Tuning a helical minibinder against RNA pyrophosphohydrolase

The starting design was a 68-residue minibinder with two helices, and it had no reliably predicted way of sitting on its target, RNA pyrophosphohydrolase. All structures and binding effects here came from computation, not measurement.

Target sequence: MKPDAHKVLIYATWREQLLVFDEPDFPEIDLQVPGGTMEPGESPEAAALREFVEETGLAPPATLLPLATQDYHFTKDGRQICHRRHYFHAPLAGEQRKTWFNLEMTPDGGGSPIRFRFFWLALDEASCRLGYGMADSLGLLQAQGISPSP

Starting binder: RRYKLTKKEKIELLEKKMKNFIKQIKAFLKLLEEAKGNTKKREELLEDFEDFVEYKIEQFEEMIEQLD

Co-folded model of the target and the binder:
Amino acid sequence: MKPDAHKVLIYATWREQLLVFDEPDFPEIDLQVPGGTMEPGESPEAAALREFVEETGLAPPATLLPLATQDYHFTKDGRQICHRRHYFHAPLAGEQRKTWFNLEMTPDGGGSPIRFRFFWLALDEASCRLGYGMADSLGLLQAQGISPSP
Amino acid sequence: RRYKLTKKEKIELLEKKMKNFIKQIKAFLKLLEEAKGNTKKREELLEDFEDFVEYKIEQFEEMIEQLD
């Protein structure tokens, strides 16, 4: 009913591909899209902009469109957890690198910084490979005819 | 449009990203120290660091061009 946290997730698209990332030092971690936890008092749109810039290291996108809000349920340590996920579409313009690296400097648990490796996947491939339910709203991009190209 | 930043806000964002870049450089140095004695891992980290720095400079140049 009331979510335990609000999360933002960003489907950034370029040349009909989706921006995803993995963690080269932790191959057991599934593929993800940029996102994170909303701060207290922060709108979903503000959180999406902040998390996108912080995680990817890219400039703020010129366009950020709300796409969907969906609850994501999972079990952690025997407890049922509900995250309310706010999905956004960010069509990117201009020339983008095929792959790049950024650092997560405040990993949970305090350890060493974590390397995030960013790259692009076709939407159908991303739909199969994304973990943690992060592909759940991709169908809305495809079904509505939203072009990933600017 | 979702956000239209003023010139002042763009400068503040640039300053924040530059300060964060310095922290990221320090974090890279920590990773290199932790990989002491592992030549292959250190080469990977240095290649990633070089790419990281090049891309950050490109992003800073883009942000500076957007001032005005």
């Amino acid at each position: 009913m009331k979510p335990d946290a609000h999360k933002v997730l960003i489907y950034a698209t370029w040349r009909e591909q989706l921006l995803v990332f993995d963690e080269p030092d932790f191959p057991e971690i599934d593929l993800q899209v940029p996102g994170g936890t909303m701060e207290p008092g922060e709108s979903p749109e503000a959180a999406a902009l902040r998390e996108f810039v912080e995680e990817t290291g890219l400039a703020p996108p010129a366009t950020l469109l709300p796409l969907a809000t969906q609850d994501y349920h999972f079990t952690k340590d025997g407890r049922q957890i509900c995250h309310r996920r706010h999905y956004f579409h960010a069509p990117l313009a201009g020339e983008q690198r095929k792959t790049w690296f950024n650092l997560e400097m405040t990993p949970d648990g305090g350890g060493s910084p974590i390397r995030f490796r960013f790259f692009w996947l076709a939407l159908d491939e991303a739909s199969c490979r994304l973990g943690y339910g992060m592909a759940d709203s991709l169908g809305l991009l495809q079904a509505q005819g939203i072009s990933p190209s600017p | 449009r979702r956000y239209k930043l003023t010139k002042k806000e763009k400068i503040e964002l640039l300053e924040k990203k530059m300060k964060n870049f310095i922290k990221q450089i320090k974090a890279f140095l920590k990773l290199l120290e932790e990989a002491k004695g592992n030549t292959k891992k250190r080469e990977e980290l240095l290649e990633d660091f070089e790419d990281f720095v090049e891309y950050k400079i490109e992003q800073f140049e883009e942000m500076i061009e957007q001032l005005d």

Round 1 applied Tyr55→Phe in the binder's second helix, and predicted binding was greatly enhanced. The binder now had a defined placement, with Phe55 nestled against target Gly57, Leu58, Arg97 and Trp100. The substitution removed only a hydroxyl, which suggested that this pocket suited an aromatic ring but poorly accommodated a polar tip. This variant became the parent, the design on which further substitutions were made.

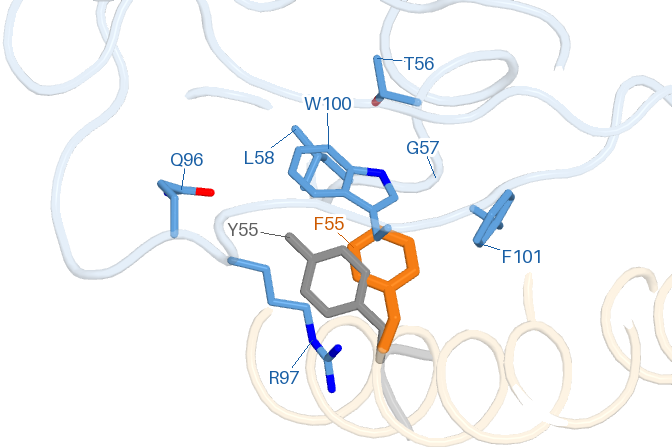
Tyr55→Phe among target Gly57, Leu58, Arg97 and Trp100, with the old side chain in gray, the new one in orange and target residues in blue. Only one of the repeated predictions is pictured each time, with dashes for its possible hydrogen bonds; the text counts only contacts that most of the models share.

In round 2, the Gln24→Lys variant was modelled as a far worse binder than the parent. Gln24, in the first helix, had hydrogen-bonded to target Asn102 and lain against Leu103 and Met105. With lysine, the binder could no longer be placed reliably. An amide can both donate and accept hydrogen bonds, and a charged amine was probably a poor replacement beside those nonpolar side chains. Gln24 stayed.

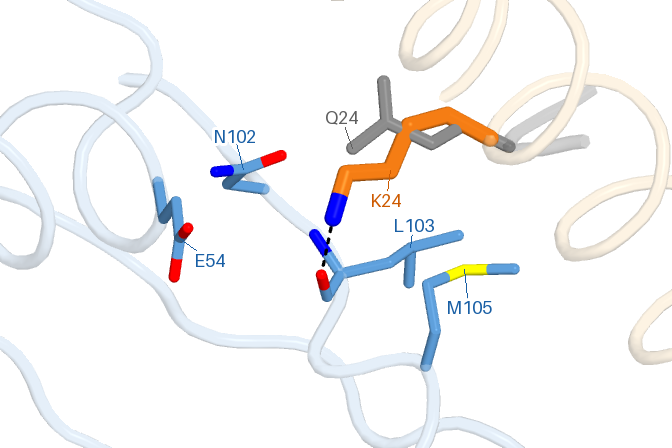
Gln24→Lys beside target Asn102, Leu103 and Met105.

Round 3 tried Glu54→Lys in the second helix; binding dropped, per the model. The binder's glutamate had formed a salt bridge with target Arg97, whereas lysine only grazed that residue. Trading an attractive pair for two positive charges was the likely cost, and the substitution was discarded.

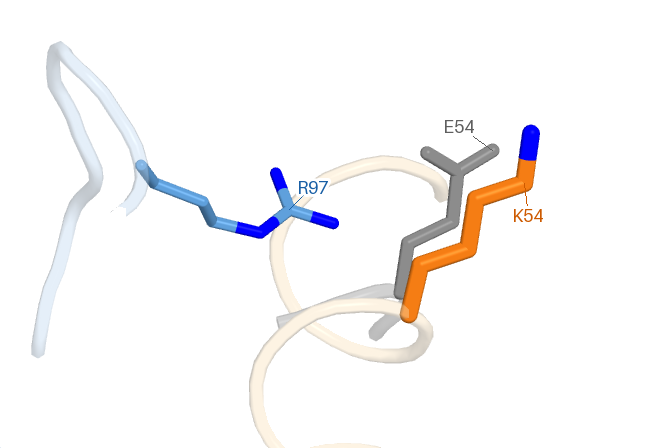
Binder Glu54→Lys beside target Arg97.

For Leu13→Pro with Asp48→Pro in round 4, the model expected binding to fall sharply. Leu13 had rested on target Val53 and Pro60, while Asp48 had touched target Phe101 and paired with Arg115. No dependable placement remained. Proline lacks the backbone NH that a helix uses for hydrogen bonding, so one in each helix may have damaged the fold as well as the contacts. Neither was kept.

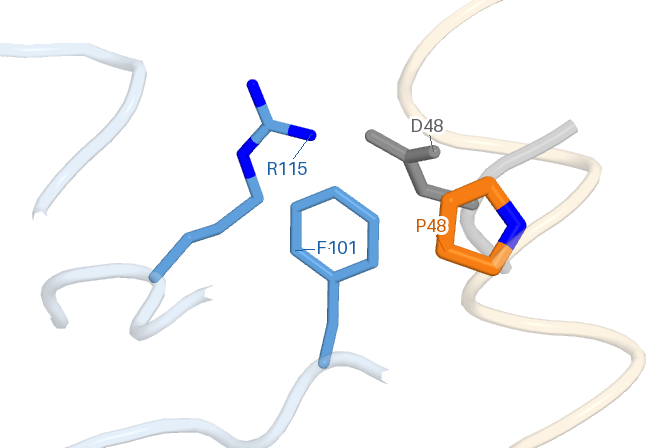
Asp48→Pro near target Phe101 and Arg115.

Round 5's Gln66→Asp variant, set against the parent, was a weaker predicted binder. Near the end of the second helix, Gln66 had hydrogen-bonded to the backbone of target Pro60. Aspartate, shorter and without a side-chain donor, found no lasting contact. Binder Leu5, Leu13 and Glu54 also lost their respective contacts with target Leu49, Val53 and Arg97, so the glutamine may have helped steady the wider interface. It was retained.

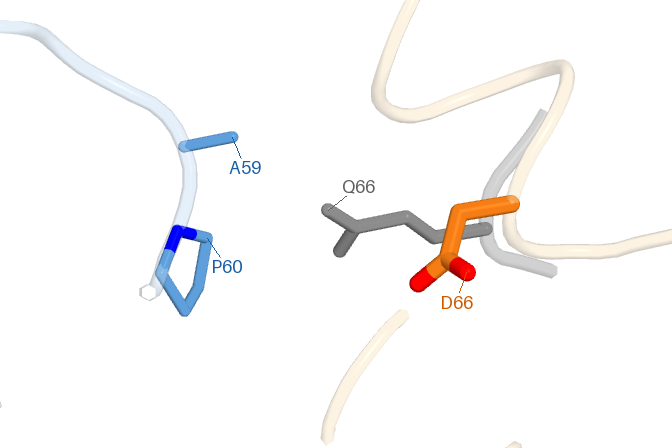
Gln66→Asp next to target Ala59 and Pro60.

In round 6's Lys17→Phe variant, the computed association with the target was stronger than in the parent. This first-helix lysine had leaned on target Val53 and hydrogen-bonded to the Gly57 backbone; phenylalanine only brushed both. Binder Tyr3 gained contact with target Glu45, but Leu13 left target Val53, and salt bridges from binder Lys16 to target Glu54 and from binder Glu54 to target Arg97 disappeared. These contacts did not explain the gain. Phe17 was carried forward.

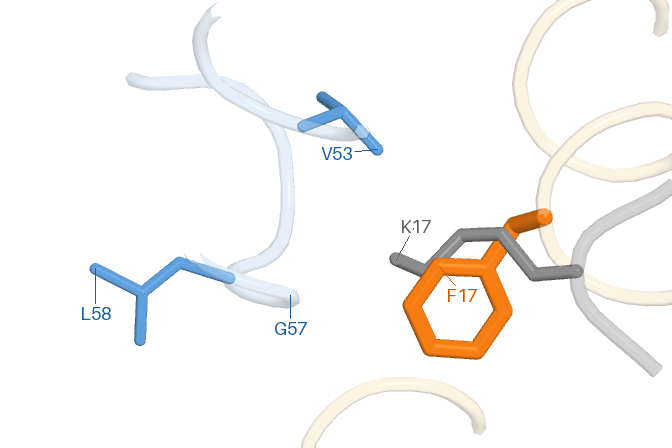
Lys17→Phe alongside target Val53, Gly57 and Leu58.

With Phe28→Tyr and Asp51→Glu applied in round 7, predicted binding was enhanced. Locally, little changed: either ring at position 28 in the first helix lay on target Leu103, and either acid at position 51 in the second just reached target Arg97. Elsewhere, binder Tyr3 gained a backbone-to-backbone hydrogen bond with target Leu64, and binder Asp48 lost its salt bridge to target Arg115. Neither substitution could be credited alone, and both entered the parent.

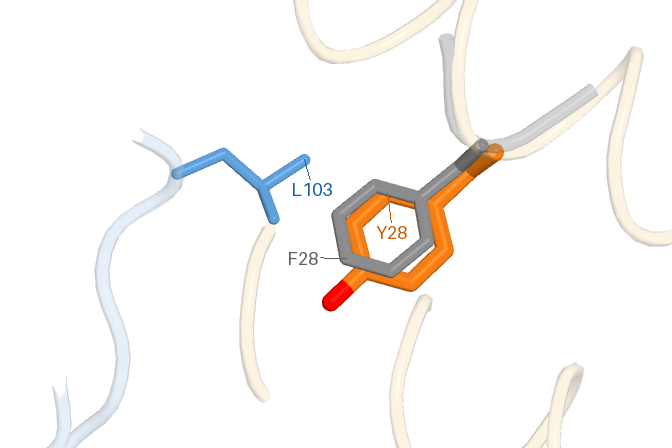
Phe28→Tyr next to target Leu103.

In round 8, the variant carrying Leu13→Asn and Ala27→Asn was predicted to be a much worse binder than the parent. Leu13 had been lying against target Arg50 and Pro60, and Ala27 had skimmed target Leu103, Met105 and Pro113. Afterward the binder had no clear seat. Asparagine is polar and a poor helix former, so two in the first helix could have hurt both packing and helicity. The pair was dropped.

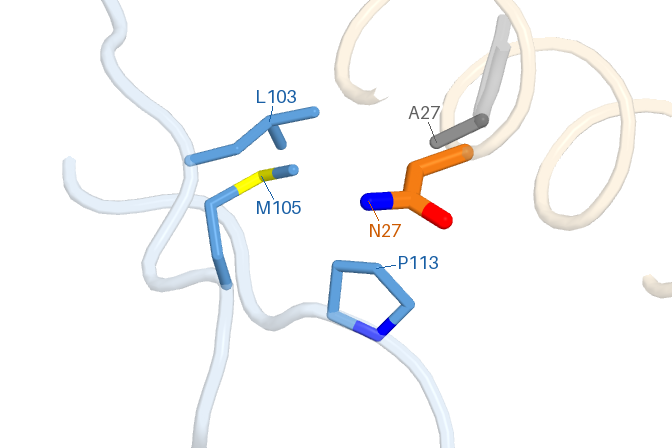
Ala27→Asn near target Leu103, Met105 and Pro113.

Round 9 tried Ala27→Asp alone, and modelled binding declined. Aspartate sat more fully on target Leu103 and Pro113 than alanine had. Binder Asn20 and Leu31 also reached target Met105 and Pro113, respectively, and binder Glu34 hydrogen-bonded to target Ser112. The added contacts may have been outweighed by the cost of stripping water from a charge against a nonpolar patch. Ala27 stayed.

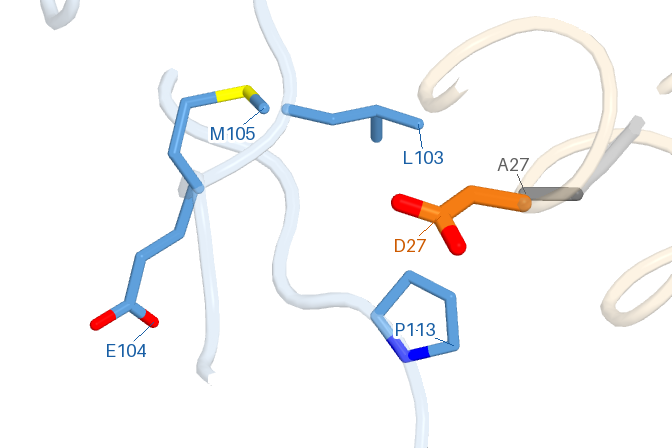
Ala27→Asp with target Leu103, Glu104, Met105 and Pro113.

For Glu51→Tyr with Phe55→Tyr in round 10, binding was expected to fall steeply. Where Glu51 had hardly met target Arg97, Tyr51 lay against Arg97 and Trp100 and hydrogen-bonded to the Thr99 backbone. Tyr55 kept target Leu58, Arg97 and Trp100 but lost Gly57. Binder Phe17 settled onto target Val53, while binder Lys16 approached the like-charged target Arg50. Round 1 made the restored hydroxyl at 55 a suspect, though this pair could not isolate it. Neither substitution was adopted.

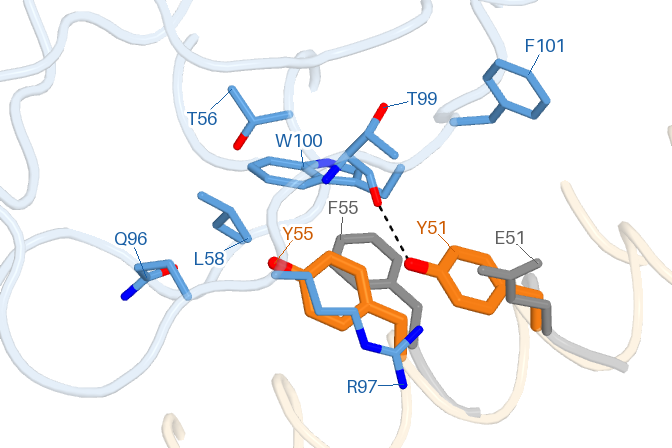
Phe55→Tyr and Glu51→Tyr around target Leu58, Arg97, Thr99 and Trp100.

Set against the parent, round 11's Gln24→Met variant was a far weaker binder in the prediction. Gln24 had been hydrogen-bonding to both target Asn102 and the Leu103 backbone, besides touching Leu103 and Met105. Methionine fitted against Asn102 and Leu103 but made neither bond, suggesting that similar size could not replace the amide. Binder Lys16 again neared target Arg50, and binder Gln66 lost its packing against target Pro60. The parent was unchanged.

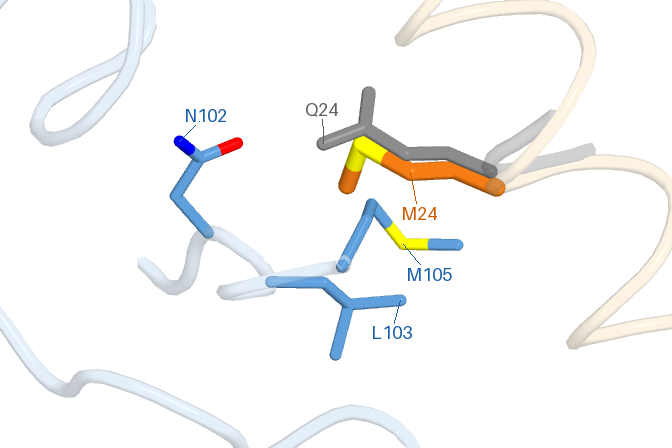
Gln24→Met beside target Asn102, Leu103 and Met105.

In round 12's variant, Arg1→Leu plus Gln24→Trp, the modelled hold on the target was much weaker than in the parent. Arg1, in the binder's opening loop, had grazed target Leu64 and Pro66; leucine made no persistent contact. Trp24 kept a hydrogen bond to target Asn102 and contact with Met105, but lost Leu103, including the backbone bond, which may have been the larger problem. Binder Asp48 regained its salt bridge with target Arg115, although binder Lys41 brought a positive charge close by, and binder Gln66 stopped packing against target Pro60. Both substitutions were discarded.

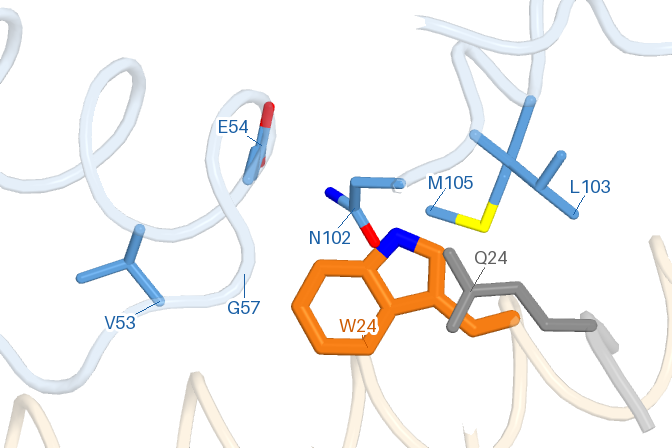
Gln24→Trp among target Val53, Asn102, Leu103 and Met105.

With Tyr28→Phe and Phe55→Val applied in round 13, predicted binding was greatly reduced. Tyr28 had covered target Leu103 and Phe55 had occupied the pocket by target Leu58 and Trp100, but the variant had no trustworthy placement. Earlier parents had docked with Phe28, so valine seemed the likelier cause, being smaller than the ring and less favorable in a helix. Neither was kept.

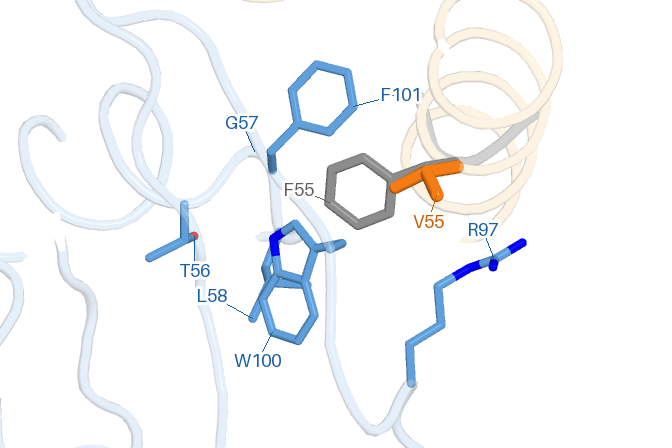
Phe55→Val among target Gly57, Leu58, Arg97 and Trp100.

In round 14, the variant combining Gln24→Lys and Gln66→Asp was computed to be a far worse binder than the parent. The glutamines had supplied hydrogen bonds at separate sites, Gln24 to target Asn102 and Leu103, and Gln66 to target Pro60. Without them the binder's position became uncertain. Each substitution had already hurt alone, and the combination was dropped too.

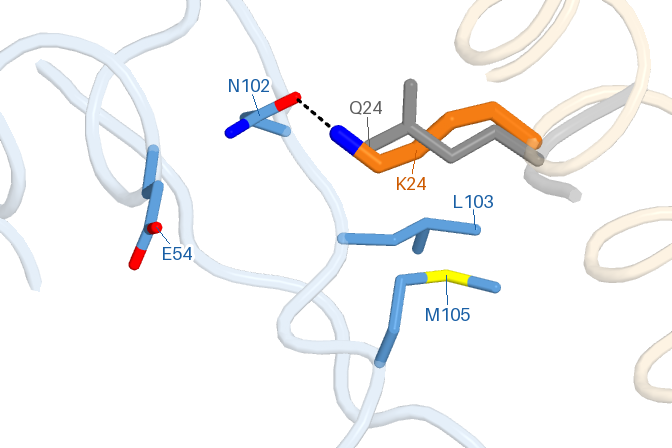
Gln24→Lys with target Glu54, Asn102, Leu103 and Met105.

Round 15 tried Leu13→Ile with Glu62→Ile; binding held roughly steady, per the model. Ile13 kept leucine's contact with target Pro60 and exchanged Arg50 for Val53. In the second helix, Ile62 rested on target Ala59 as glutamate had, hinting that this contact needed no charge. Binder Phe17 gained packing against target Gly57, while binder Lys16 moved near target Arg50. With no clear advantage, the parent stayed.

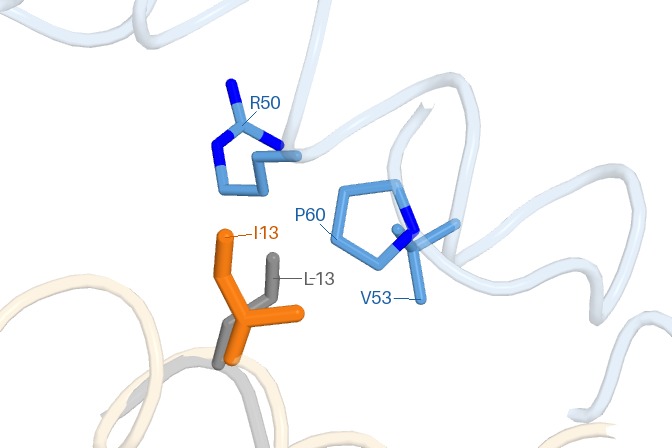
Leu13→Ile near target Arg50, Val53 and Pro60.

For Phe55→Gln in round 16, the model expected a large fall in binding. Glutamine gave up the ring's contacts with target Gly57, Leu58, Arg97 and Trp100, hydrogen-bonding instead to the Phe101 backbone, and the binder shifted. Its Tyr3 met target Leu64 and its Lys16 paired with target Glu39 and Glu42, but its Lys23 left target Met105 and its Gln24 lost target Asn102 and Leu103. The ring had apparently helped hold both helices in position. Phe55 was retained.

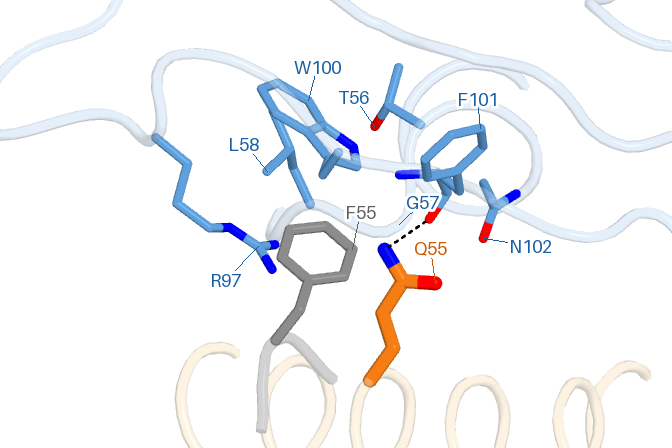
Phe55→Gln among target Leu58, Arg97, Trp100 and Phe101.

Round 17's variant with Glu44→Met and Asp48→Glu, set against the parent, was a stronger predicted binder. Neither second-helix position had been in steady contact with the target. Now Met44 brushed target Arg115, while Glu48 formed a salt bridge with it and lay against target Phe101. Glutamate's extra reach plausibly helped, though the substitutions were not tested separately. Binder Phe52 met target Asn102, and binder Glu54 paired with target Arg97 again. In exchange, binder Tyr3 lost its backbone bond to target Leu64, and binder Leu13 and Lys23 left target Pro60 and Met105, respectively. Both substitutions were kept.

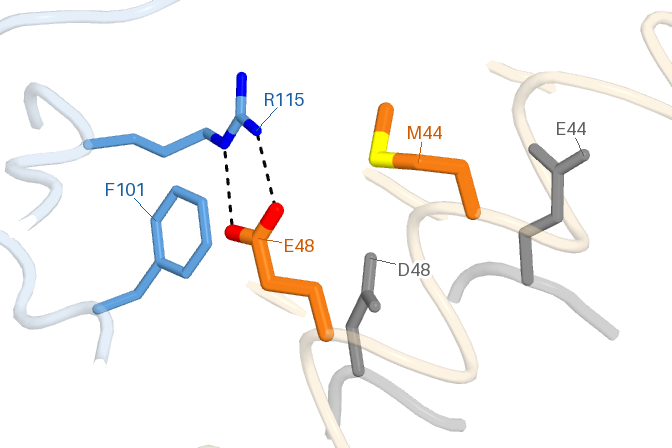
Asp48→Glu and Glu44→Met near target Phe101 and Arg115.

That design was the best overall, with a confidently modelled interface and far better predicted binding than the start. It carried Lys17→Phe, Phe28→Tyr, Glu44→Met, Asp48→Glu, Asp51→Glu and Tyr55→Phe.

Final binder: RRYKLTKKEKIELLEKFMKNFIKQIKAYLKLLEEAKGNTKKREMLLEEFEEFVEFKIEQFEEMIEQLD

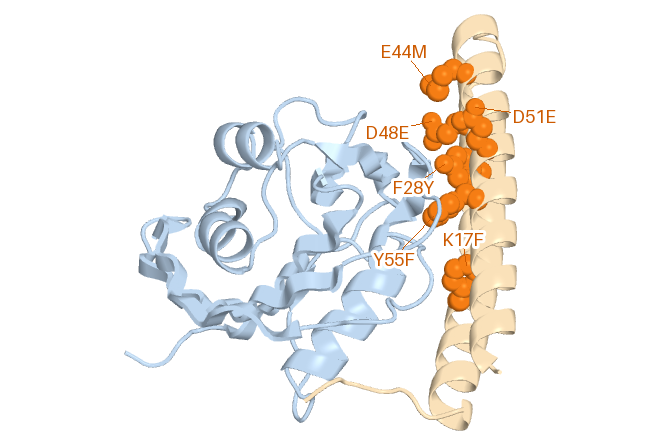
The whole final complex, with the target in pale blue, the binder in pale orange and side chains that differ from the start as orange spheres.

Above all, the predictions favored two binder residues: phenylalanine at 55, placing a plain aromatic ring against target Gly57, Leu58, Arg97 and Trp100, and glutamine at 24, hydrogen-bonding to target Asn102 and the Leu103 backbone. They also favored binder Gln66 at the backbone of target Pro60, and acids facing the target's arginines, with binder Glu54 and the untested Glu58 at Arg97 and binder Glu48 at Arg115.

Around these, the preferred binder had Phe17 by target Gly57, a small neutral Ala27 by target Met105 and an aromatic Tyr28 on target Leu103. Its Leu5, Phe52, Gln59 and Met63 added contacts but were never varied, while positions 13 and 62 tolerated isoleucine together. The predictions argued against a hydroxyl or amide at 55, and probably a small side chain there too; against lysine, methionine and probably tryptophan at 24; and against lysine at 54 or aspartate at 27 or 66. Paired prolines or asparagines within the helices were also strongly disfavored.